# Shaping an antibody against a methyltransferase

The target is an S-adenosyl-L-methionine methyltransferase from Hyphomicrobiales.

Target sequence: MSRLDSFIRRMSAQRDLLDHAAGLVDGVAGPVIELGLGSGRTYDHLKARLPGREVFVFDTLFSTVAIDQLPDREHMVLGDIRDTLPFCLPRIKLPAALLHNDIGAGDDTVNAATEAWLAPIVPGLMAPGGLVVTSFTMDLPGYELLDVPASIPAGRYYLYRAPV

Starting antibody Fv, numbered sequentially along each chain: VH: EVQLVESGGGLVQPGGSLRLSCAASGFTFSISIMNWVRQAPGKGLEWVGQIRSGLSGATTHYAESVKGRFTISRDDSKNSLYLQMNSLKTEDTAVYYCAREDPLFPGLLYWGQGTTVTVSS VL: DIVMTQTPLSLSVTPGQPASISCKSSQSLLNSYGINLLNWVLQKPGQSPQRLIYEASYRDSGVPDRFSGSGSGTDFTLKISRVEAEDVGVYYCMQVNLPYTFGQGTKLEIK

Here is the predicted structure of the unmutated complex.
């Protein structure tokens, strides 16, 4: 598999999961939280698929990649996510209908460390019935683990629904 | 309402040690980034250092002028920030402020009233 | 360390007149998101410092709209459109890349 083939597979899986989540989130009030901007491609896609929702992006103060799709300033929350995310409710105005965790690594030890601090923060931010899309498993008490589309390779992405 | 109250200032001889405290209330201290800033008599503001939340590993950063001599710590169970100052010099004479970092817009949003440290023989 | 240079260091203003303070950084404070990591801080006589402006141009809550910040990269300006007696104090620019550094301060006095 070429590096280009691998990239296309990853992007297609992300798009397919986000499209699936956008369908499931219908009827849940609230904004979208995007953890990790990257070049802005998933931000752009979320805006297109959820045109009536604000999308708030959380990332570090400095990007290491070229940014193609930059949110306006009021929708960018910059700093270490561990320092910014716990304080975000006044900024985002409502509990989130959708949280997309795109800060996973290819290393299970690193992902376990990230999960340990991220998972306790997430339930306090989510609307009832809201969705969490993530690249690694998270311990979210009371959340339901949902099936992902069949086009997504097993163990690549996970989808959780908050209790009502 | 956010309140930050510094204490522990006083007179100390060069080479001595002193520990400053900052009592915090009115916000969730345990997830906040906290800073120390000082101001020598008749001089401007000088950032001393920062400690991140326990969630962020409580990592510390220091100004070069105090590195190796000053240690910032926190006790989240007591909502308290500390500055341990060792090997004090006359140029460390200042009012010391604790300050809470703005979690969303980088910078020092809330400042205490300050405590005075005088390093003199 | 990023060096912050303010001019003037002292400013004497007739009430109702404008005031302008310049701040220059030794490195660009503009990050990759197009945000300038610069604060303006006021210390009134006998008081603790207070932040006025963040990200070069945004006023904190409760700061009068006669205060405005502008500039980008290495050159920044704080303006007071009509100086009032309560505006007396020392104004500092502050950059917020670690380690944080302040300008020397600009003392504003009323004539």
């Amino acid at each position: 598999m070429s590096r280009l083939d691998s990239f296309i597979r990853r992007m297609s899986a992300q798009r397919d999961l986000l499209d699936h989540a956008a369908g499931l989130v219908d009827g849940v009030a609230g904004p979208v939280i995007e953890l990790g901007l990257g070049s802005g491609r998933t931000y752009d896609h979320l805006k297109a698929r959820l045109p009536g929702r604000e999308v708030f992006v959380f990332d570090t103060l400095f990007s290491t990649v070229a940014i193609d799709q930059l949110p306006d300033r009021e929708h960018m929350v910059l700093g270490d996510i561990r320092d910014t995310l716990p304080f975000c409710l006044p900024r985002i105005k409502l509990p989130a209908a959708l949280l997309h965790n795109d800060i996973g690594a290819g290393d299970d030890t690193v992902n376990a460390a990230t999960e340990a601090w991220l998972a306790p923060i997430v339930p306090g931010l989510m609307a009832p019935g809201g969705l969490v899309v993530t690249s690694f498993t998270m311990d979210l008490p009371g959340y339901e683990l949902l099936d992902v589309p069949a086009s997504i390779p097993a163990g690549r992405y996970y989808l959780y629904r908050a209790p009502v | 309402e956010v309140q930050l109250v510094e204490s522990g200032g006083g007179l100390v001889q060069p080479g001595g040690s002193l520990r400053l405290s900052c009592a915090a209330s009115g916000f969730t201290f345990s997830i906040s980034i906290m800073n120390w800033v000082r101001q020598a008599p008749g001089k401007g503001l000088e950032w001393v250092g920062q400690i991140r939340s326990g969630l962020s590993g409580a990592t510390t950063h220091y100004a070069e002028s105090v590195k190796g001599r000053f240690t910032i710590s926190r006790d989240d169970s007591k909502n308290s920030l500390y500055l341990q100052m060792n090997s004090l010099k006359t140029e460390d004479t200042a009012v010391y402020y604790c300050a809470r970092e703005d979690p969303l817009f980088p910078g020092l949003l809330y400042w205490g009233q300050g405590t005075t440290v005088t390093v003199s023989s | 360390d990023i060096v912050m240079t303010q001019t003037p260091l002292s400013l004497s203003v007739t009430p109702g007149q404008p005031a302008s303070i310049s701040c220059k950084s030794s490195q660009s404070l503009l990050n990759s998101y197009g945000i300038n990591l610069l604060n303006w801080v006021l210390q009134k006589p006998g008081q603790s410092p207070q932040r006025l402006i963040y990200e070069a141009s945004y006023r904190d809550s409760g700061v009068p709209d006669r205060f405005s910040g502008s500039g980008s990269g290495t050159d920044f300006t704080l303006k007071i459109s009509r100086v009032e007696a309560e505006d007396v104090g020392v104004y500092y620019c502050m950059q917020v890349n670690l380690p944080y550094t302040f300008g020397q301060g600009t003392k504003l006095e009323i004539k």

All structures and binding outcomes here are computed predictions, not measurements.

## The heavy-chain CDR-H2 loop

Does heavy-chain R52Y do anything to predicted binding? Yes, it weakens it greatly. In the starting antibody, our first working design, this arginine forms salt bridges with target D80 and D83. With tyrosine, no reliable bound structure emerges. The likely reason is that a neutral ring cannot replace a positive charge facing an acidic patch, so the arginine stays.

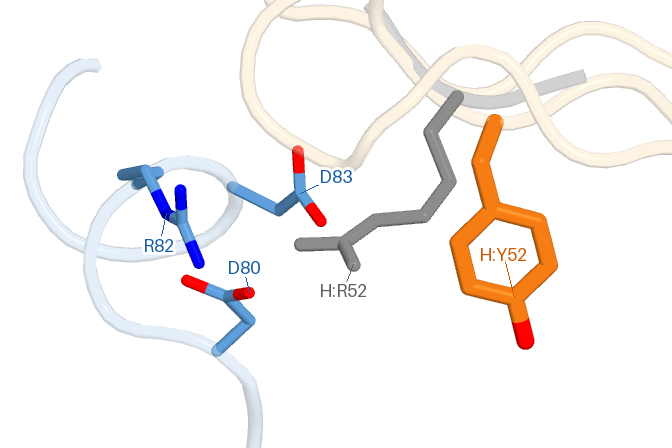
Heavy-chain R52Y beside target D80, R82 and D83, with the old side chain gray, the new one orange and target residues blue. Throughout, dashed lines are the polar contacts of just the one model drawn; the text follows the consensus of the predictions, so the two can differ.

Would you say that heavy-chain L55I with light-chain L37S raises predicted binding? It doesn't; it lowers it sharply. Heavy-chain L55 rests against target R82, W117 and I121, while light-chain L37 only grazes target L61 and F62. The mutant cannot be placed confidently on the target. Isoleucine branches closer to the backbone than leucine, and serine removes hydrophobic bulk. Either could be responsible, and neither is kept.

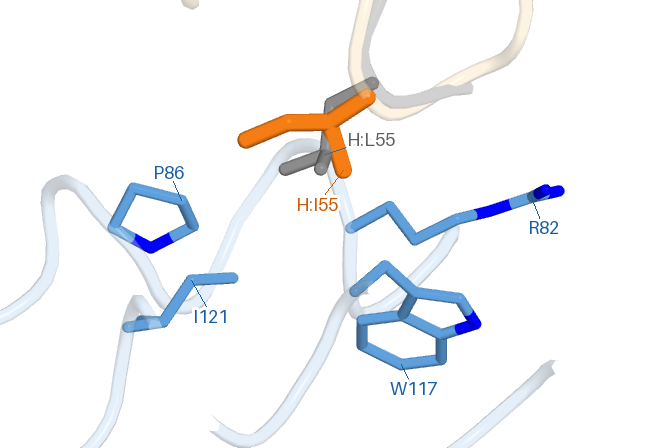
Heavy-chain L55I with target R82, P86, W117 and I121.

## Aromatic residues in CDR-H3 and CDR-L1

Which is predicted to bind more tightly, the heavy-chain F105Y mutant or the working design? The mutant, which becomes the working design. Phenylalanine lies against target R73 and R91, whereas tyrosine concentrates on R91 and adds a hydrogen bond to it. That bond may help in this setting, even though both this position and light-chain Y58 lose their contact with target R73.

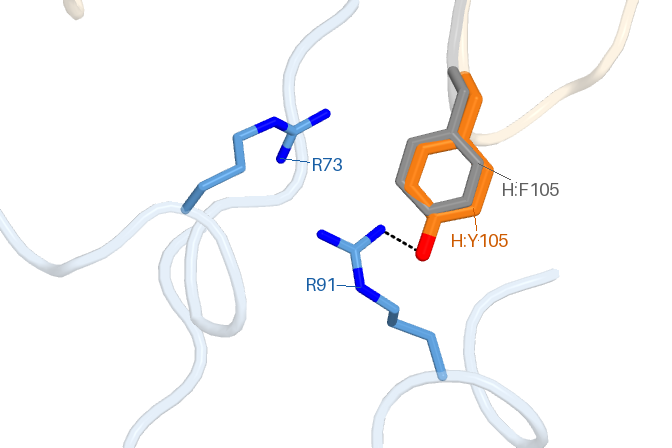
Heavy-chain F105Y with target R73 and R91.

Would light-chain Y33M compromise the antibody's hold? Yes, the predicted loss is severe, and the mutation is dropped. The tyrosine sits in a largely hydrophobic pocket of target L37, L61, F62, S63, I67, L70, M76 and L78. It also hydrogen-bonds to target D59 and the backbone of T60. Methionine gives no dependable complex, plausibly because its flexible chain supplies neither the ring's shape nor its hydroxyl.

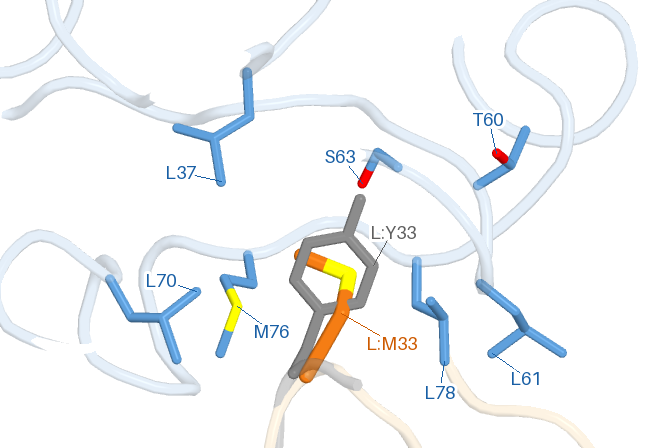
Light-chain Y33M among target L37, T60, L61, S63, L70, M76 and L78.

## Heavy-chain position 55 and the other loops

Does the heavy-chain L55F mutant retain less predicted affinity than the working design? Yes, it retains less, so leucine stays. Phenylalanine still meets target R82 and I121 but trades W117 for P86. Added packing elsewhere, of light-chain Y33 with target D59 and light-chain E55 with target R73, does not compensate. The site appears to care about shape as well as hydrophobicity.

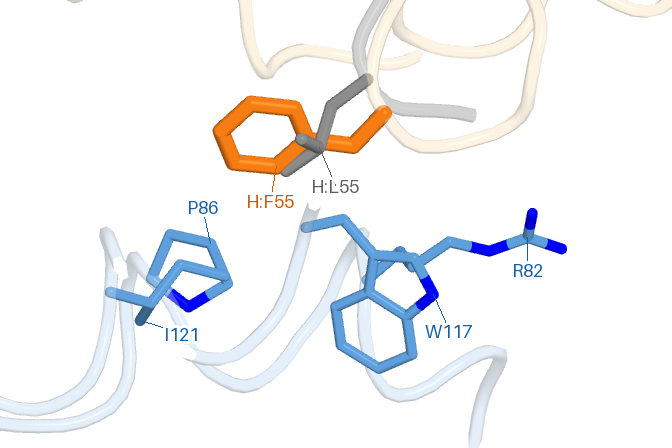
Heavy-chain L55F with target R82, P86, W117 and I121.

Do heavy-chain L55Y and Y105Q together affect computed binding? Yes, they weaken it drastically, and both are discarded. With no trustworthy bound structure, we can only reason from the old contacts. Tyrosine may be too bulky for the leucine's place beside target W117 and I121, while glutamine removes the ring that lies against target R91. Their separate effects are unknown.

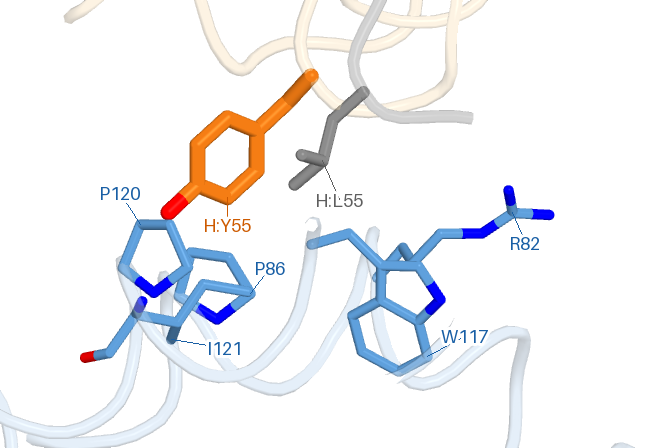
Heavy-chain L55Y with target R82, P86, W117, P120 and I121.

Does pairing heavy-chain L55D with light-chain S32L raise predicted binding? No, it lowers it steeply, and the working design stands. The mutant finds no convincing position on the target. Aspartate brings a charge toward hydrophobic target W117 and I121, which could be costly even with R82 nearby. Light-chain S32 hydrogen-bonds to the backbone of target S63, something a leucine side chain cannot do. Either mutation might explain the loss.

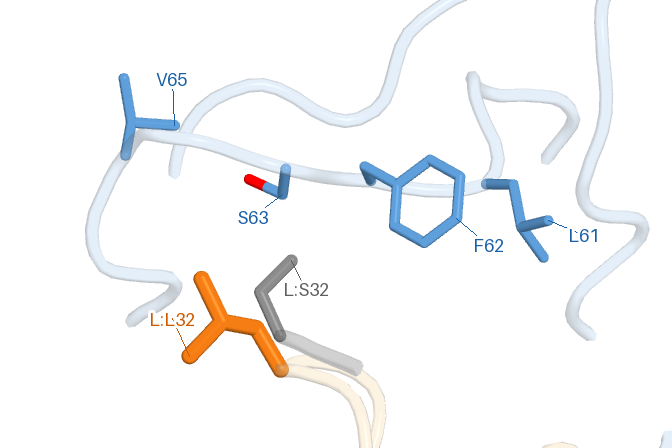
Light-chain S32L with target L61, F62, S63 and V65.

## The light-chain contact with target L61 and F62

Which binds more tightly in the predictions, light-chain N31S or the working design? Neither; they look equivalent, and asparagine is retained. Serine keeps the contact with target F62 but gives up the hydrogen bond to the L61 backbone. Light-chain Y33 also loses its bond to target T60. New packing by light-chain S32 against target F62 and S63, and by light-chain I35 against target L78, may offset these losses.

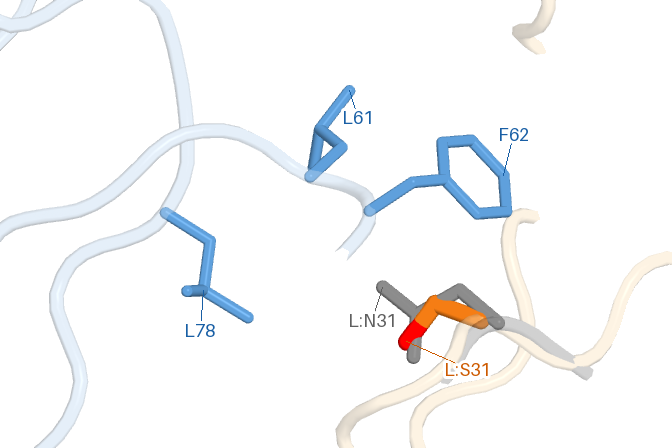
Light-chain N31S with target L61, F62 and L78.

## The heavy chain around target D83 and F87

Would heavy-chain I31L loosen the hold on the target? Probably not; it is predicted to tighten, and the mutation joins the working design. Both side chains at this CDR-H1 position lean on target F87, and the only other change is a lost hydrogen bond from light-chain Y33 to the target T60 backbone. Leucine may fit the ring more comfortably, but the contacts do not explain the gain.

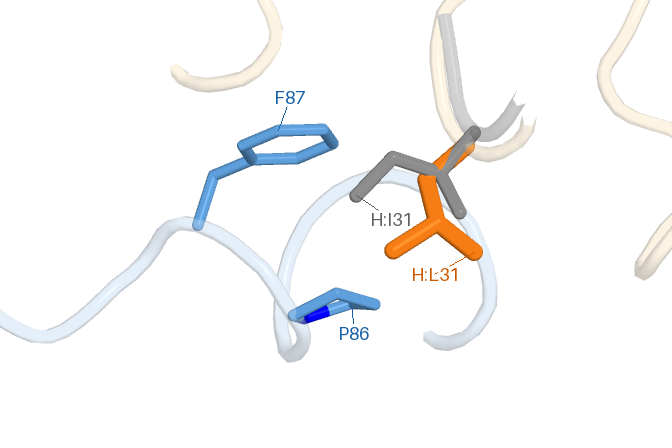
Heavy-chain I31L with target P86 and F87.

Does the heavy-chain P103N mutant retain less computed affinity than the working design? Yes, it does, so proline remains. This CDR-H3 proline sits against target F87. Asparagine keeps that contact, reaches target D83 and hydrogen-bonds to its backbone. Extra contacts need not help: proline may hold the loop in a useful shape, and burying an amide costs it interactions with water.

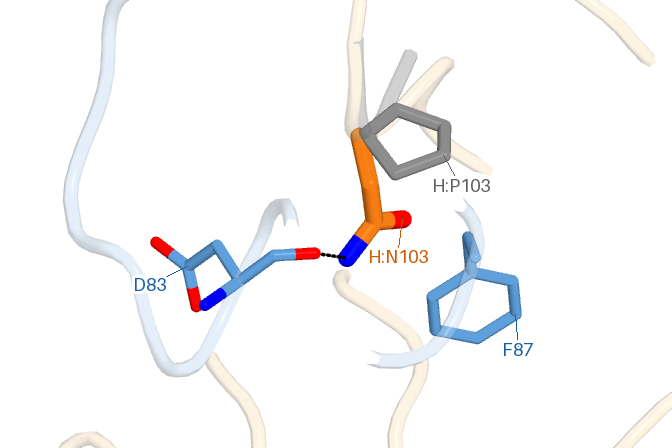
Heavy-chain P103N with target D83 and F87.

Do heavy-chain I33V and A58Y make any difference to predicted binding? Yes, they strengthen it, and both are carried forward. Valine touches target D83 as isoleucine does, and position 58 in CDR-H2 has no steady target contact before or after. Heavy-chain S56, however, moves its hydrogen bond from target D83 to R82 and packs there, while heavy-chain L104 leaves target T84. The benefit may come from a shift in the loops, but neither mutation can be credited alone.

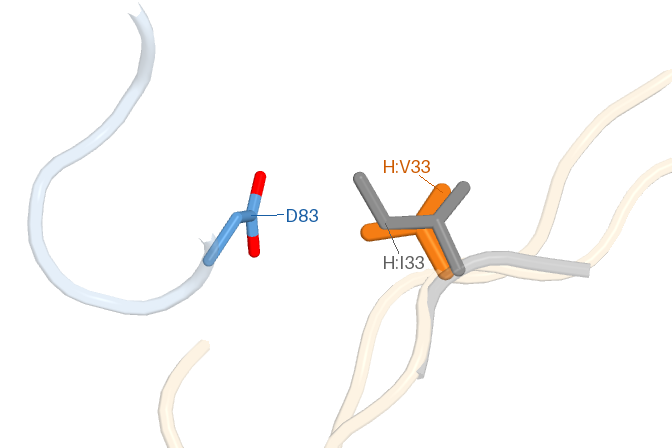
Heavy-chain I33V with target D83.

Would you expect heavy-chain S32E to raise binding? It is predicted to lower it, and serine stays. The serine only brushes target F87, whereas glutamate presses against it. Heavy-chain T28 loses its own contact with that ring, although heavy-chain L104 regains target T84. A carboxylate is probably a poor partner for this nonpolar surface.

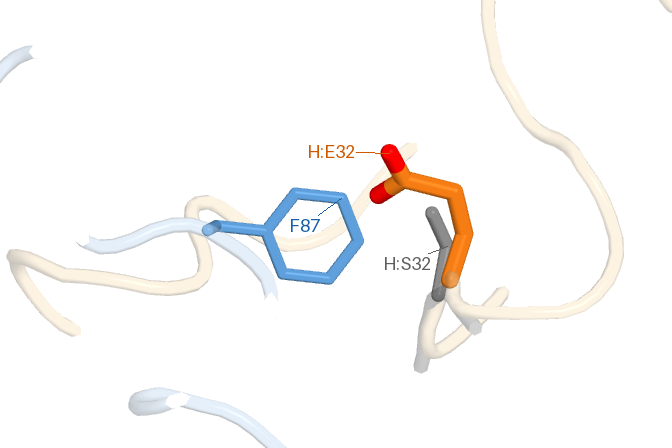
Heavy-chain S32E with target F87.

## Contacts of CDR-L1, CDR-H2 and CDR-H3

Between light-chain Y33I and the working design, which has the tighter modelled binding? The working design, so it keeps its tyrosine. Isoleucine reaches target F62, L70 and M76 but misses the rest of the pocket and the hydrogen bond to D59. Light-chain N31 also loses target L61 and F62, and light-chain L37 loses F62. As with methionine, hydrophobicity alone seems insufficient, though the setback is smaller here.

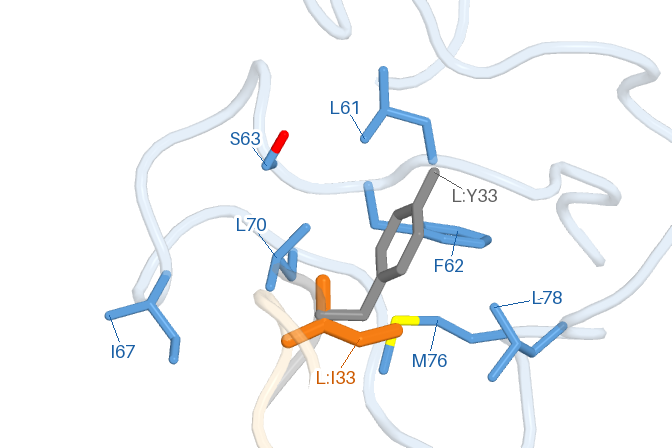
Light-chain Y33I among target L61, F62, S63, I67, L70, M76 and L78.

Would heavy-chain R52G with L55G compromise the hold? Yes, the predicted damage is large, and neither is adopted. No credible complex emerges. The glycines remove both the charge facing target D80 and D83 and the side chain lying against target R82, W117 and I121. They may also make CDR-H2 too flexible, and these effects cannot be separated.

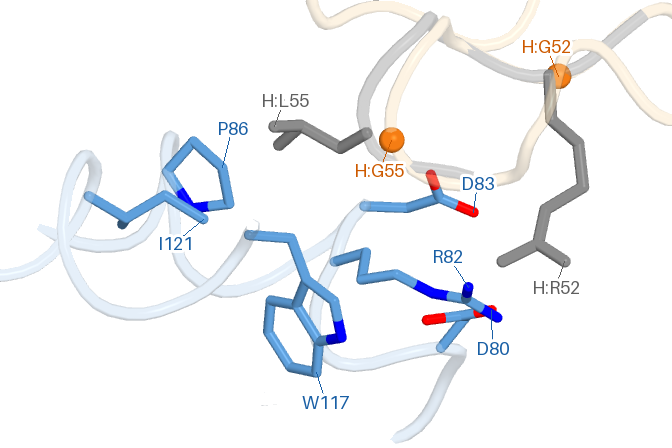
Heavy-chain R52G and L55G with target D80, R82, D83, P86, W117 and I121.

Does the mutant with heavy-chain E101Q and Y105L retain less predicted affinity? No, it holds more and becomes the working design. Position 101 has no steady target contact in either form. Tyrosine 105 by now lies against target R73 and R91 without its earlier hydrogen bond, and leucine only skims them. Meanwhile, light-chain Y33 recovers its bond to the target T60 backbone. The contacts offer little explanation: removing a charge or a bulky ring might help CDR-H3 settle, but neither mutation is tested alone.

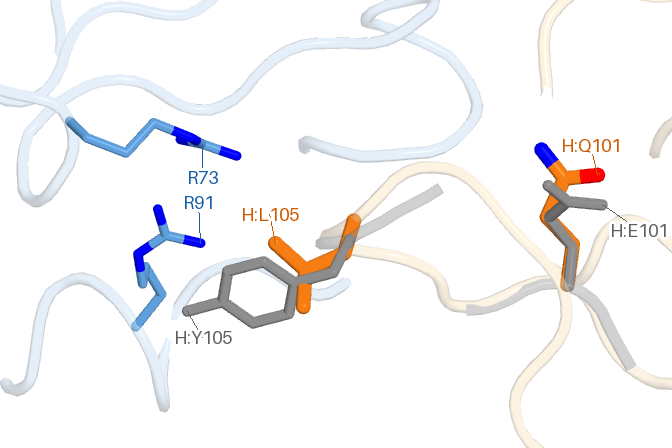
Heavy-chain E101Q and Y105L with target R73 and R91.

## The interface as a whole

The best design carries heavy-chain I31L, I33V, A58Y, E101Q and F105L, with the light chain unchanged. It is predicted to bind far better than the start, and its interface is modelled with confidence.

Its sequence is: VH: EVQLVESGGGLVQPGGSLRLSCAASGFTFSLSVMNWVRQAPGKGLEWVGQIRSGLSGYTTHYAESVKGRFTISRDDSKNSLYLQMNSLKTEDTAVYYCARQDPLLPGLLYWGQGTTVTVSS VL: DIVMTQTPLSLSVTPGQPASISCKSSQSLLNSYGINLLNWVLQKPGQSPQRLIYEASYRDSGVPDRFSGSGSGTDFTLKISRVEAEDVGVYYCMQVNLPYTFGQGTKLEIK

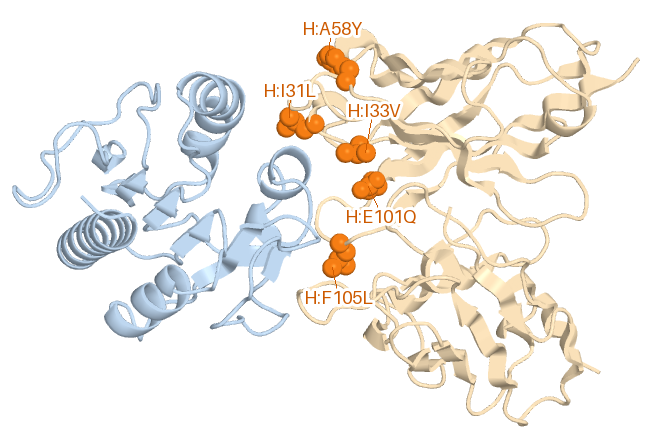
The whole final complex, with the target pale blue, the antibody pale orange and side chains that differ from the start as orange spheres.

The predictions favor an interface anchored by light-chain Y33 and heavy-chain R52 and L55. The tyrosine supplies a ring for the hydrophobic pocket and a hydrogen bond to target D59. The arginine supplies positive charge for target D80 and D83, and the leucine a moderately sized nonpolar surface for target W117 and I121.

Around target F87, they favor heavy-chain L31 and P103, with serine at heavy-chain 32. Heavy-chain V33 with Y58, and Q101 with L105, are supported only as pairs, the latter showing that position 105 need not be aromatic. Light-chain 31 tolerates serine.

The predictions argue against an aliphatic residue at light-chain 33, losing the charge at heavy-chain 52, a ring at heavy-chain 55, an acid at heavy-chain 32, and trading heavy-chain P103 for an extra hydrogen bond.